# Reshaping a minibinder for a nitrogen assimilation regulatory protein

The starting design is a 67-residue minibinder that rests two helices against a nitrogen assimilation regulatory protein from Fundidesulfovibrio. All structures and binding effects described here are computed, not measured.

Target sequence: MATAASNPPTVILADRNRHIRELLAREFAREGYAVKGCGLGREAALLAAAEGDILVVDGELPDMDAGRVVSEVRRVRPGLPVAVYAHEEDEARPCLGQPMVFYVPKRDDPAGLVKAVLEALRARPTGPAG

Starting binder: QHNFDDFRERDFSRYARSEILKALLKILEKLRKEYKKADPPDQKPIRELMDDLYLLILEVAMAFRNQ

Folding the sequences together gives this model.
């Protein structure tokens, strides 16, 4: 039987605001997730291409929008779930035609984002996809 | 002891959270509209204010949730 304990799922969290990243990272950590944060889209694309179980990306980063980040990641990891965390859906619209991309609205509590991440991770294929 | 104070604090927290958050969210919506109307050089300071406001919204929401 495989070991029951493994490394916690890792969230790549990209938001330009360090304080928002720190707050959200605490919320994810309370739920048992590991978090790797970054403030730039180029950093998000590199991190998510190399590691992580889900990318949570702000709709607009200082150097690129979420659509570009997603496009770069998809070249290497087409099955990686992506949650675009934005003030309204039209910030995420360029990405939403792609598989495993979800819009999560910025709301008055972070529980909605944490729930969306959990649901996205449960929906991904559990076996190796390639 | 302090059962009365505990009850009042919880009730005030729910009320204050709801009213404060509604007001802050209305301000955020107005900033978002200003952001979309602004020329690109003016967008950065508006976006920074939106980020600061959203951080405040999160802090208010979480401070009164109390675990």
């Amino acid at each position: 039987m495989a070991t029951a304990a493994s490394n916690p799922p890792t969230v790549i969290l990209a938001d330009r605001n360090r304080h928002i990243r720190e707050l959200l990272a605490r919320e994810f950590a309370r739920e048992g997730y590991a978090v790797k944060g970054c403030g730039l889209g180029r950093e998000a694309a590199l991190l998510a291409a190399a590691e992580g179980d889900i990318l949570v990306v702000d709709g607009e980063l200082p150097d690129m929008d979420a659509g570009r980040v997603v496009s770069e990641v998809r070249r290497v990891r087409p099955g990686l779930p992506v949650a675009v965390y934005a003030h309204e859906e039209d910030e995420a619209r360029p990405c939403l035609g792609q598989p495993m991309v979800f819009y999560v609205p910025k709301r008055d509590d972070p529980a909605g984002l944490v729930k969306a991440v959990l649901e996205a991770l449960r929906a991904r294929p559990t076996g190796p996809a390639g | 002891q302090h059962n009365f104070d505990d009850f009042r604090e919880r009730d005030f927290s729910r009320y204050a959270r709801s009213e404060i958050l509604k007001a802050l969210l209305k301000i955020l919506e107005k900033l978002r509209k200003e952001y979309k109307k602004a020329d690109p050089p003016d967008q950065k300071p508006i976006r920074e204010l939106m980020d600061d406001l959203y951080l405040l919204i999160l802090e208010v929401a979480m401070a009164f949730r109390n675990q």

Helix 1 of the binder lies by the target loops carrying E60, H87 and E88. Helix 2 runs from a charged patch (target R16, D58, E60 and E91), past Y85 and H87, to a hydrophobic surface around I20, L23 and P110. Each mutant is compared with the best design so far, called the parent sequence. Residue names belong to the target unless marked as the binder's.

## The middle of helix 2 and the H87 loop

The first mutant changes D to R at position 51 and L to M at position 55. Binder D51 forms a salt bridge with R16, and binder L55 packs on H19 and I20. Predicted target engagement is reduced relative to the parent sequence. No reliable binding pose emerges. Placing arginine beside R16 may turn attraction into repulsion, though the methionine could also contribute.

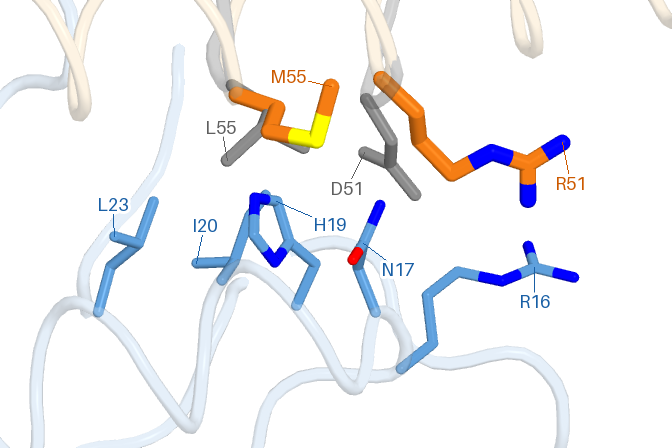
D to R at position 51 and L to M at position 55 near target R16, H19 and I20, with old side chains gray, new ones orange and target residues blue. Each close-up shows one of several predicted models, with close polar atoms joined by dashes; the text goes by what most predictions agree on, which may be fewer bonds.

Next come R to K at position 32 and Y to F at position 54. The arginine pairs with E88, while the tyrosine sits among Y85, H87, K106 and R107, hydrogen bonding to Y85 and the R107 backbone. Swap these in and the binder ends up stronger in the prediction, making this the new parent sequence. The phenylalanine keeps the packing without the hydrogen bonds, suggesting that the ring matters more than the hydroxyl. Binder K32 bonds to the H87 backbone, and binder D51 gains a hydrogen bond to H87. Either change could be responsible.

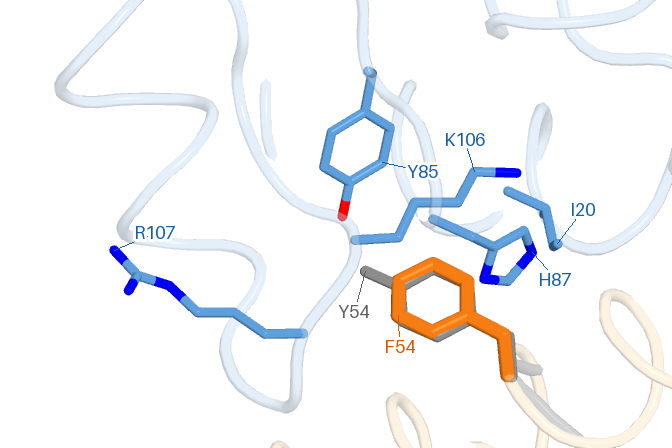
Y to F at position 54, with target Y85, H87, K106 and R107.

## The acidic patch and the Y85 pocket

The next mutant has R to Q at position 47 and E to M at position 59. Binder R47 forms salt bridges with D58, E60 and E91, while binder E59 only grazes L23. By the model's reckoning, this is a much weaker binder than the parent sequence, and its placement is uncertain. Lost charge pairing is a tempting explanation, but the paired changes cannot establish it.

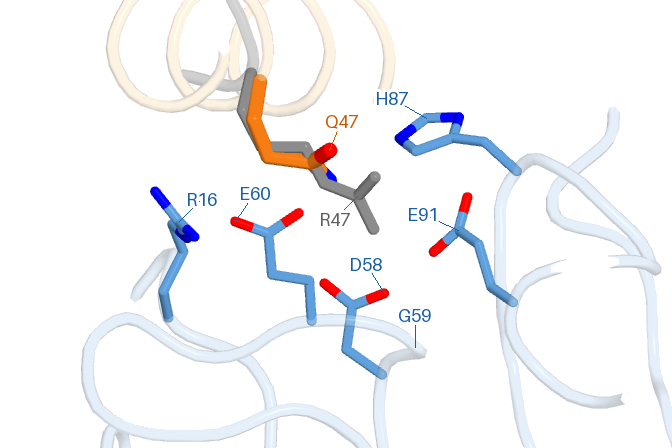
R to Q at position 47, overlaid on the earlier design's pose, with target R16, D58, E60 and E91.

Another combines L to F at position 28, K to Q at 32, Y to T at 35 and F to M at 54. The original residues all meet H87, except the tyrosine, which hydrogen bonds to E60. With these in place, the binder is expected to bind far worse. The model finds no convincing pose, perhaps because so much around H87 changes at once.

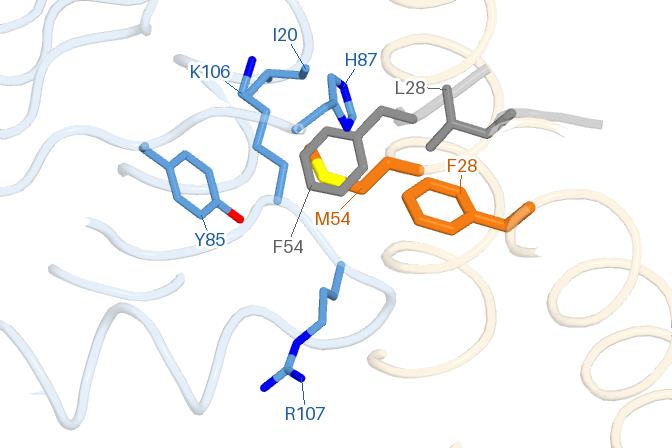
F to M at position 54 and L to F at position 28, with target Y85, H87 and K106.

Now take D to G at position 6, which has no steady target contact, and F to A at position 54, in the pocket by Y85. The predicted effect on engagement is a large reduction, with no dependable pose. Alanine probably leaves the pocket empty, although glycine may also loosen helix 1.

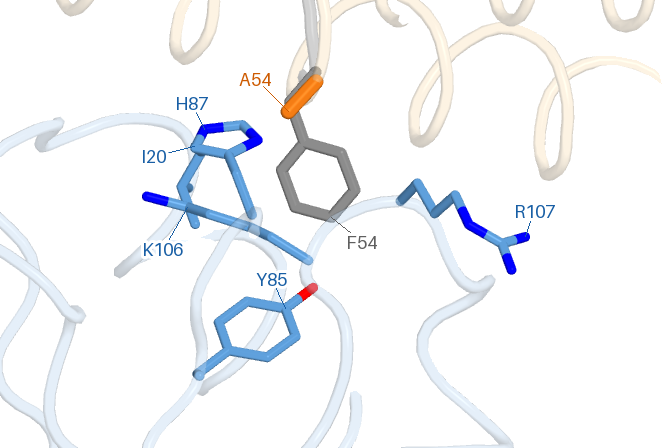
F to A at position 54, with target I20, Y85, H87 and K106.

The following mutant pairs L to Q at position 25, which brushes D108, with R to Q at position 47, facing the acidic patch. Swap these in and modelled binding ends up about level with the parent sequence, which is retained. Binder Q25 stays peripheral, and binder Q47 hydrogen bonds to R16 and E60. Those bonds, and the removal of a positive charge beside R16, may offset the lost salt bridges. Losing this arginine therefore cannot by itself explain the earlier drop.

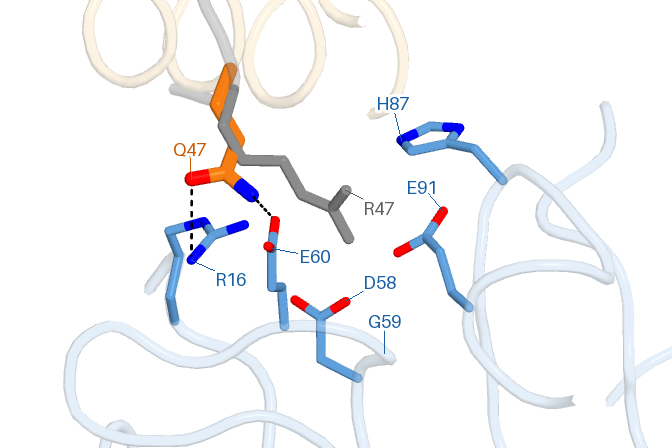
R to Q at position 47, with target R16, D58, E60 and E91.

## The target helix from H19 to E27

Here the changes are S to T at position 13, L to M at 21, E to Q at 48 and L to H at 55. The serine has no steady contact and the glutamate skims R16, while binder L21 packs on D108 and binder L55 on H19 and I20. The model rates this mutant far weaker than the parent sequence. Each replacement keeps much the same contacts. Binder L28 loses its packing on H87, but the contacts do not explain so large a drop.

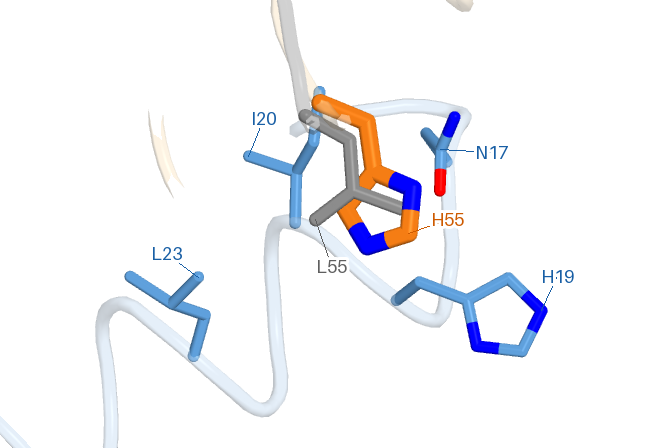
L to H at position 55, with target H19, I20 and L23.

Next are K to E at position 44, which lies just within reach of R16, and M to V at position 62, which packs on L23, E27 and P110. With both in place, the binder is predicted to bind better, and it becomes the parent sequence. Binder E44 forms a salt bridge with R16, while the smaller valine touches its neighbours only lightly. The charge reversal is the likelier source of the gain, though it is not tested alone.

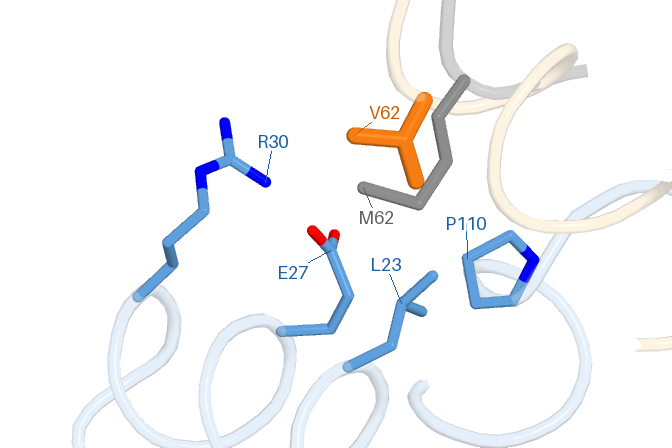
M to V at position 62, with target L23, E27 and P110.

## Between R16 and the K106 loop

This mutant carries L to A at position 21 and D to R at position 51. The leucine packs on D108, and the aspartate here bonds to H87 and pairs with K106. Computed engagement is sharply reduced relative to the parent sequence. Again, a mutant with arginine at 51 has no reliable pose. A long positive side chain likely fits poorly between R16 and K106, and the shortened residue 21 may add to the loss.

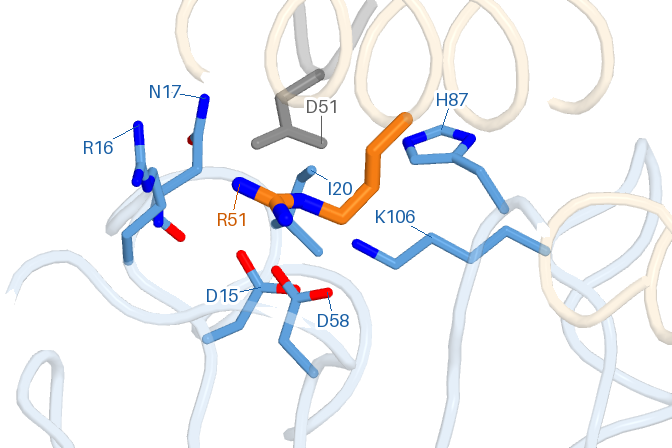
D to R at position 51, overlaid on the earlier design's pose, with target R16, H87 and K106.

Consider L to Y at position 25, L to N at 28, R to Q at 47 and D to F at 51. The leucines pack on D108 and H87 respectively, the arginine faces the acidic patch, and the aspartate meets H87 and K106. Swap these in and the predicted binder ends up much weaker. The pose shifts: binder Y25 has no steady contact, binder N28 scarcely reaches H87, and binder K32 loses its backbone bond. Binder Q47 again bonds to R16 and E60, while binder F51 lies against R16, D58 and E60, charged surroundings that probably suit it poorly.

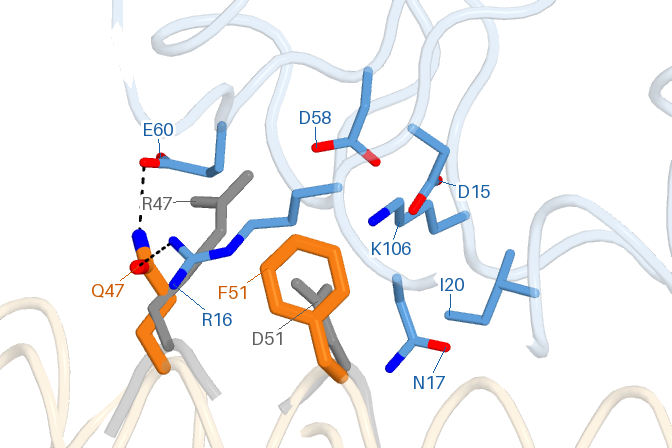
D to F at position 51 and R to Q at position 47, with target R16, D58, E60 and K106.

Then come F to M at position 54, in the Y85 pocket, and A to R at position 61, which lightly touches D108, D109 and P110. By the model's reckoning, this binds about as well as the parent sequence, which stays. Methionine packs on I20, H87, K106 and R107 but not Y85. The arginine lies along D108 to P110 and bonds to the R107 backbone, while binder L21, L25 and I57 lose their packing on D108. Gains and losses may cancel, and the pocket apparently can accept a large nonaromatic residue.

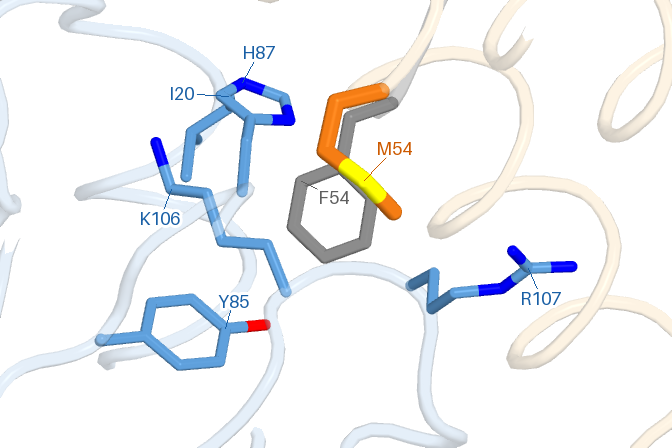
F to M at position 54, with target I20, Y85, H87 and K106.

The next pair is K to E at position 32, which bonds to the H87 backbone, and E to Q at position 44, which pairs with R16. With these in place, expected binding is far worse. Binder E32 gains a salt bridge with R107 but loses the backbone bond and sits near the like charge of E88. Binder Q44 hardly reaches R16. Both sites plausibly prefer the charges they had.

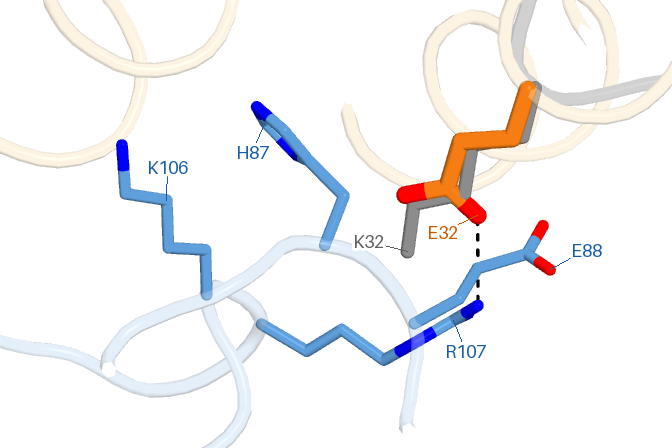
K to E at position 32, with target H87, E88 and R107.

## The interface rim and the length of helix 2

Another mutant brings E to F at position 9, Y to K at 35, L to H at 55 and E to M at 59. Binder E9 has no steady contact, binder Y35 bonds to E60, binder L55 packs on H19 and I20, and binder E59 grazes L23. Predicted engagement improves, so all these changes pass into the parent sequence. Binder K35 forms a salt bridge with E60, while the other replacements keep their predecessors' contacts. That bridge is a plausible cause, though not isolated. Histidine 55 and methionine 59 each appeared in a mutant predicted to be much weaker, so their effects seem to depend on accompanying changes.

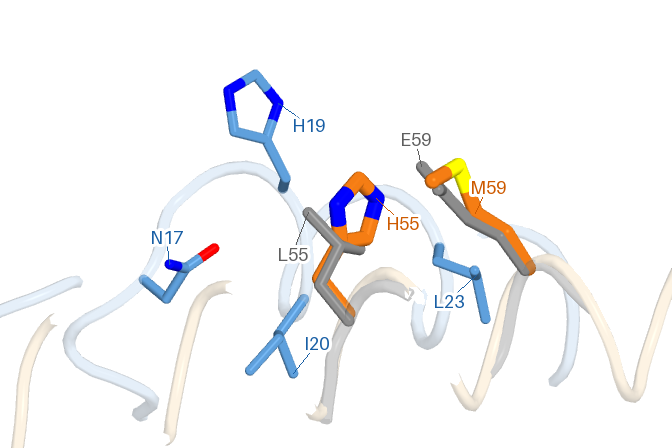
L to H at position 55 and E to M at position 59, with target H19, I20 and L23.

Now take M to I at position 50, D to E at 51, V to I at 62 and R to Y at 65. The methionine packs on H87, the aspartate meets R16, N17 and H87, the valine touches E27, and the arginine forms a salt bridge with E27. Swap these in and the binder ends up far weaker in the model. Both isoleucines still pack, but binder E51 trades R16 for K106, binder Y65 has no steady contact, and binder R47 loses its bridge to D58. Disrupted charge pairing probably outweighs the added packing at 62.

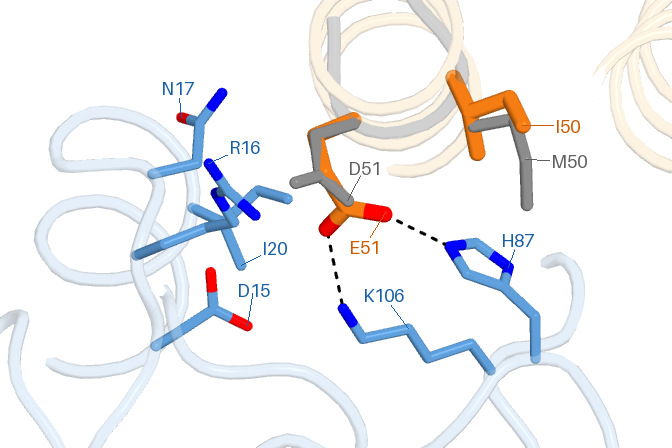
D to E at position 51 and M to I at position 50, with target R16, H87 and K106.

Next are L to W at position 58, which packs on L23, L24 and P110, and R to E at position 65, the partner of E27. The model judges this a much weaker binder than the parent sequence. Tryptophan keeps the packing and reaches E27, but binder L21, H55 and V62 lose contacts, suggesting that its bulk props the surfaces apart. Binder E65 makes no steady contact and may be repelled by E27.

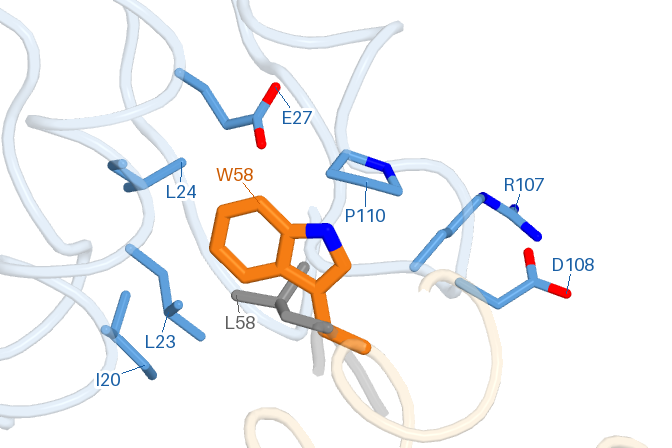
L to W at position 58, with target L23, L24, E27 and P110.

A further mutant has D to E at position 51, beside R16 and H87, and F to P at position 54, in the Y85 pocket. With these in place, the binder is predicted to bind far worse, and no trustworthy pose appears. Proline removes the ring and likely distorts helix 2, so the glutamate's share is unclear.

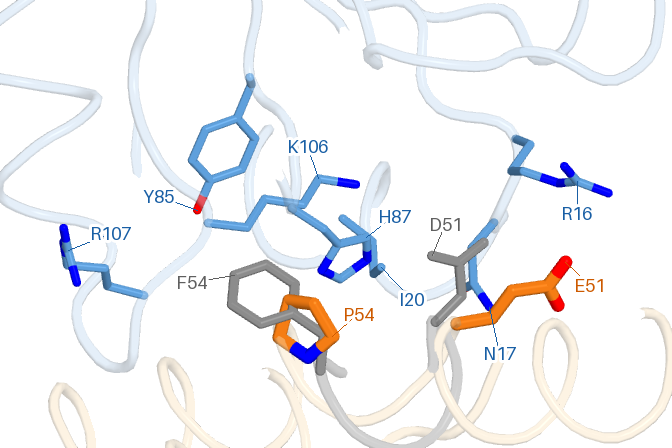
F to P at position 54 and D to E at position 51, overlaid on the earlier design's pose, with target R16, Y85 and H87.

Consider also L to W at position 21, F to Y at 54, L to F at 58 and R to K at 65. These sites contact D108, the Y85 pocket, the L23 surface and E27, respectively. Modelled engagement falls far below that of the parent sequence. The tryptophan extends to D109, the tyrosine bonds to Y85 and the K106 backbone, and the phenylalanine reaches E27. However, the lysine fails to pair with E27, binder L25 and I57 leave D108, and binder H55 leaves I20. The larger side chains may be displacing their neighbours.

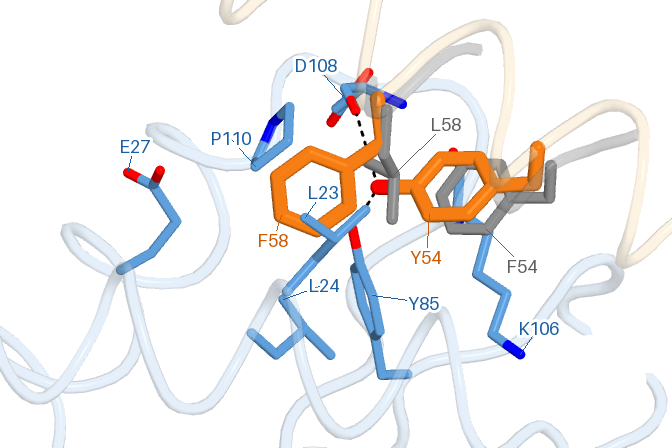
F to Y at position 54 and L to F at position 58, with target L23, Y85, K106 and P110.

## The whole interface

The best design carries E to F at position 9, R to K at 32, Y to K at 35, K to E at 44, Y to F at 54, L to H at 55, E to M at 59 and M to V at 62. It has a confidently modelled interface and is predicted to bind far better than the start.

Final binder: QHNFDDFRFRDFSRYARSEILKALLKILEKLKKEKKKADPPDQEPIRELMDDLFHLILMVAVAFRNQ

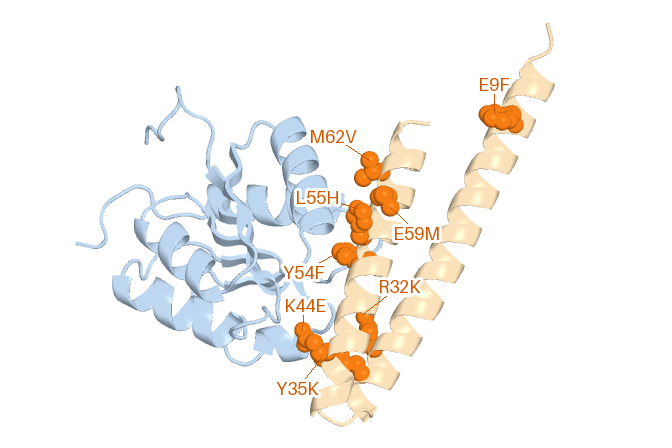
The final complex, with the target pale blue, the binder pale orange and side chains that differ from the start as orange spheres.

The predictions favor a nonpolar core with charges matched around it. At binder position 54 they favor phenylalanine, with methionine tolerated in one combination, and at 58 a leucine against L23, L24 and P110. Leucines at 21 and 28 maintain packing on D108 and H87. Around the core, the preferred binder residues are lysine at 32 for the H87 backbone, lysine at 35 for E60, glutamate at 44 and aspartate at 51 for R16, and arginine at 65 for E27. Arginine at 47 suits the acidic patch, though glutamine can stand in.

The predictions disfavor alanine or proline at 54, aromatic bulk at 58, a negative charge at 32, and the replacements tried at 51 and 65. Since every mutant combines changes, these preferences are inferences, best supported where the same pattern recurs.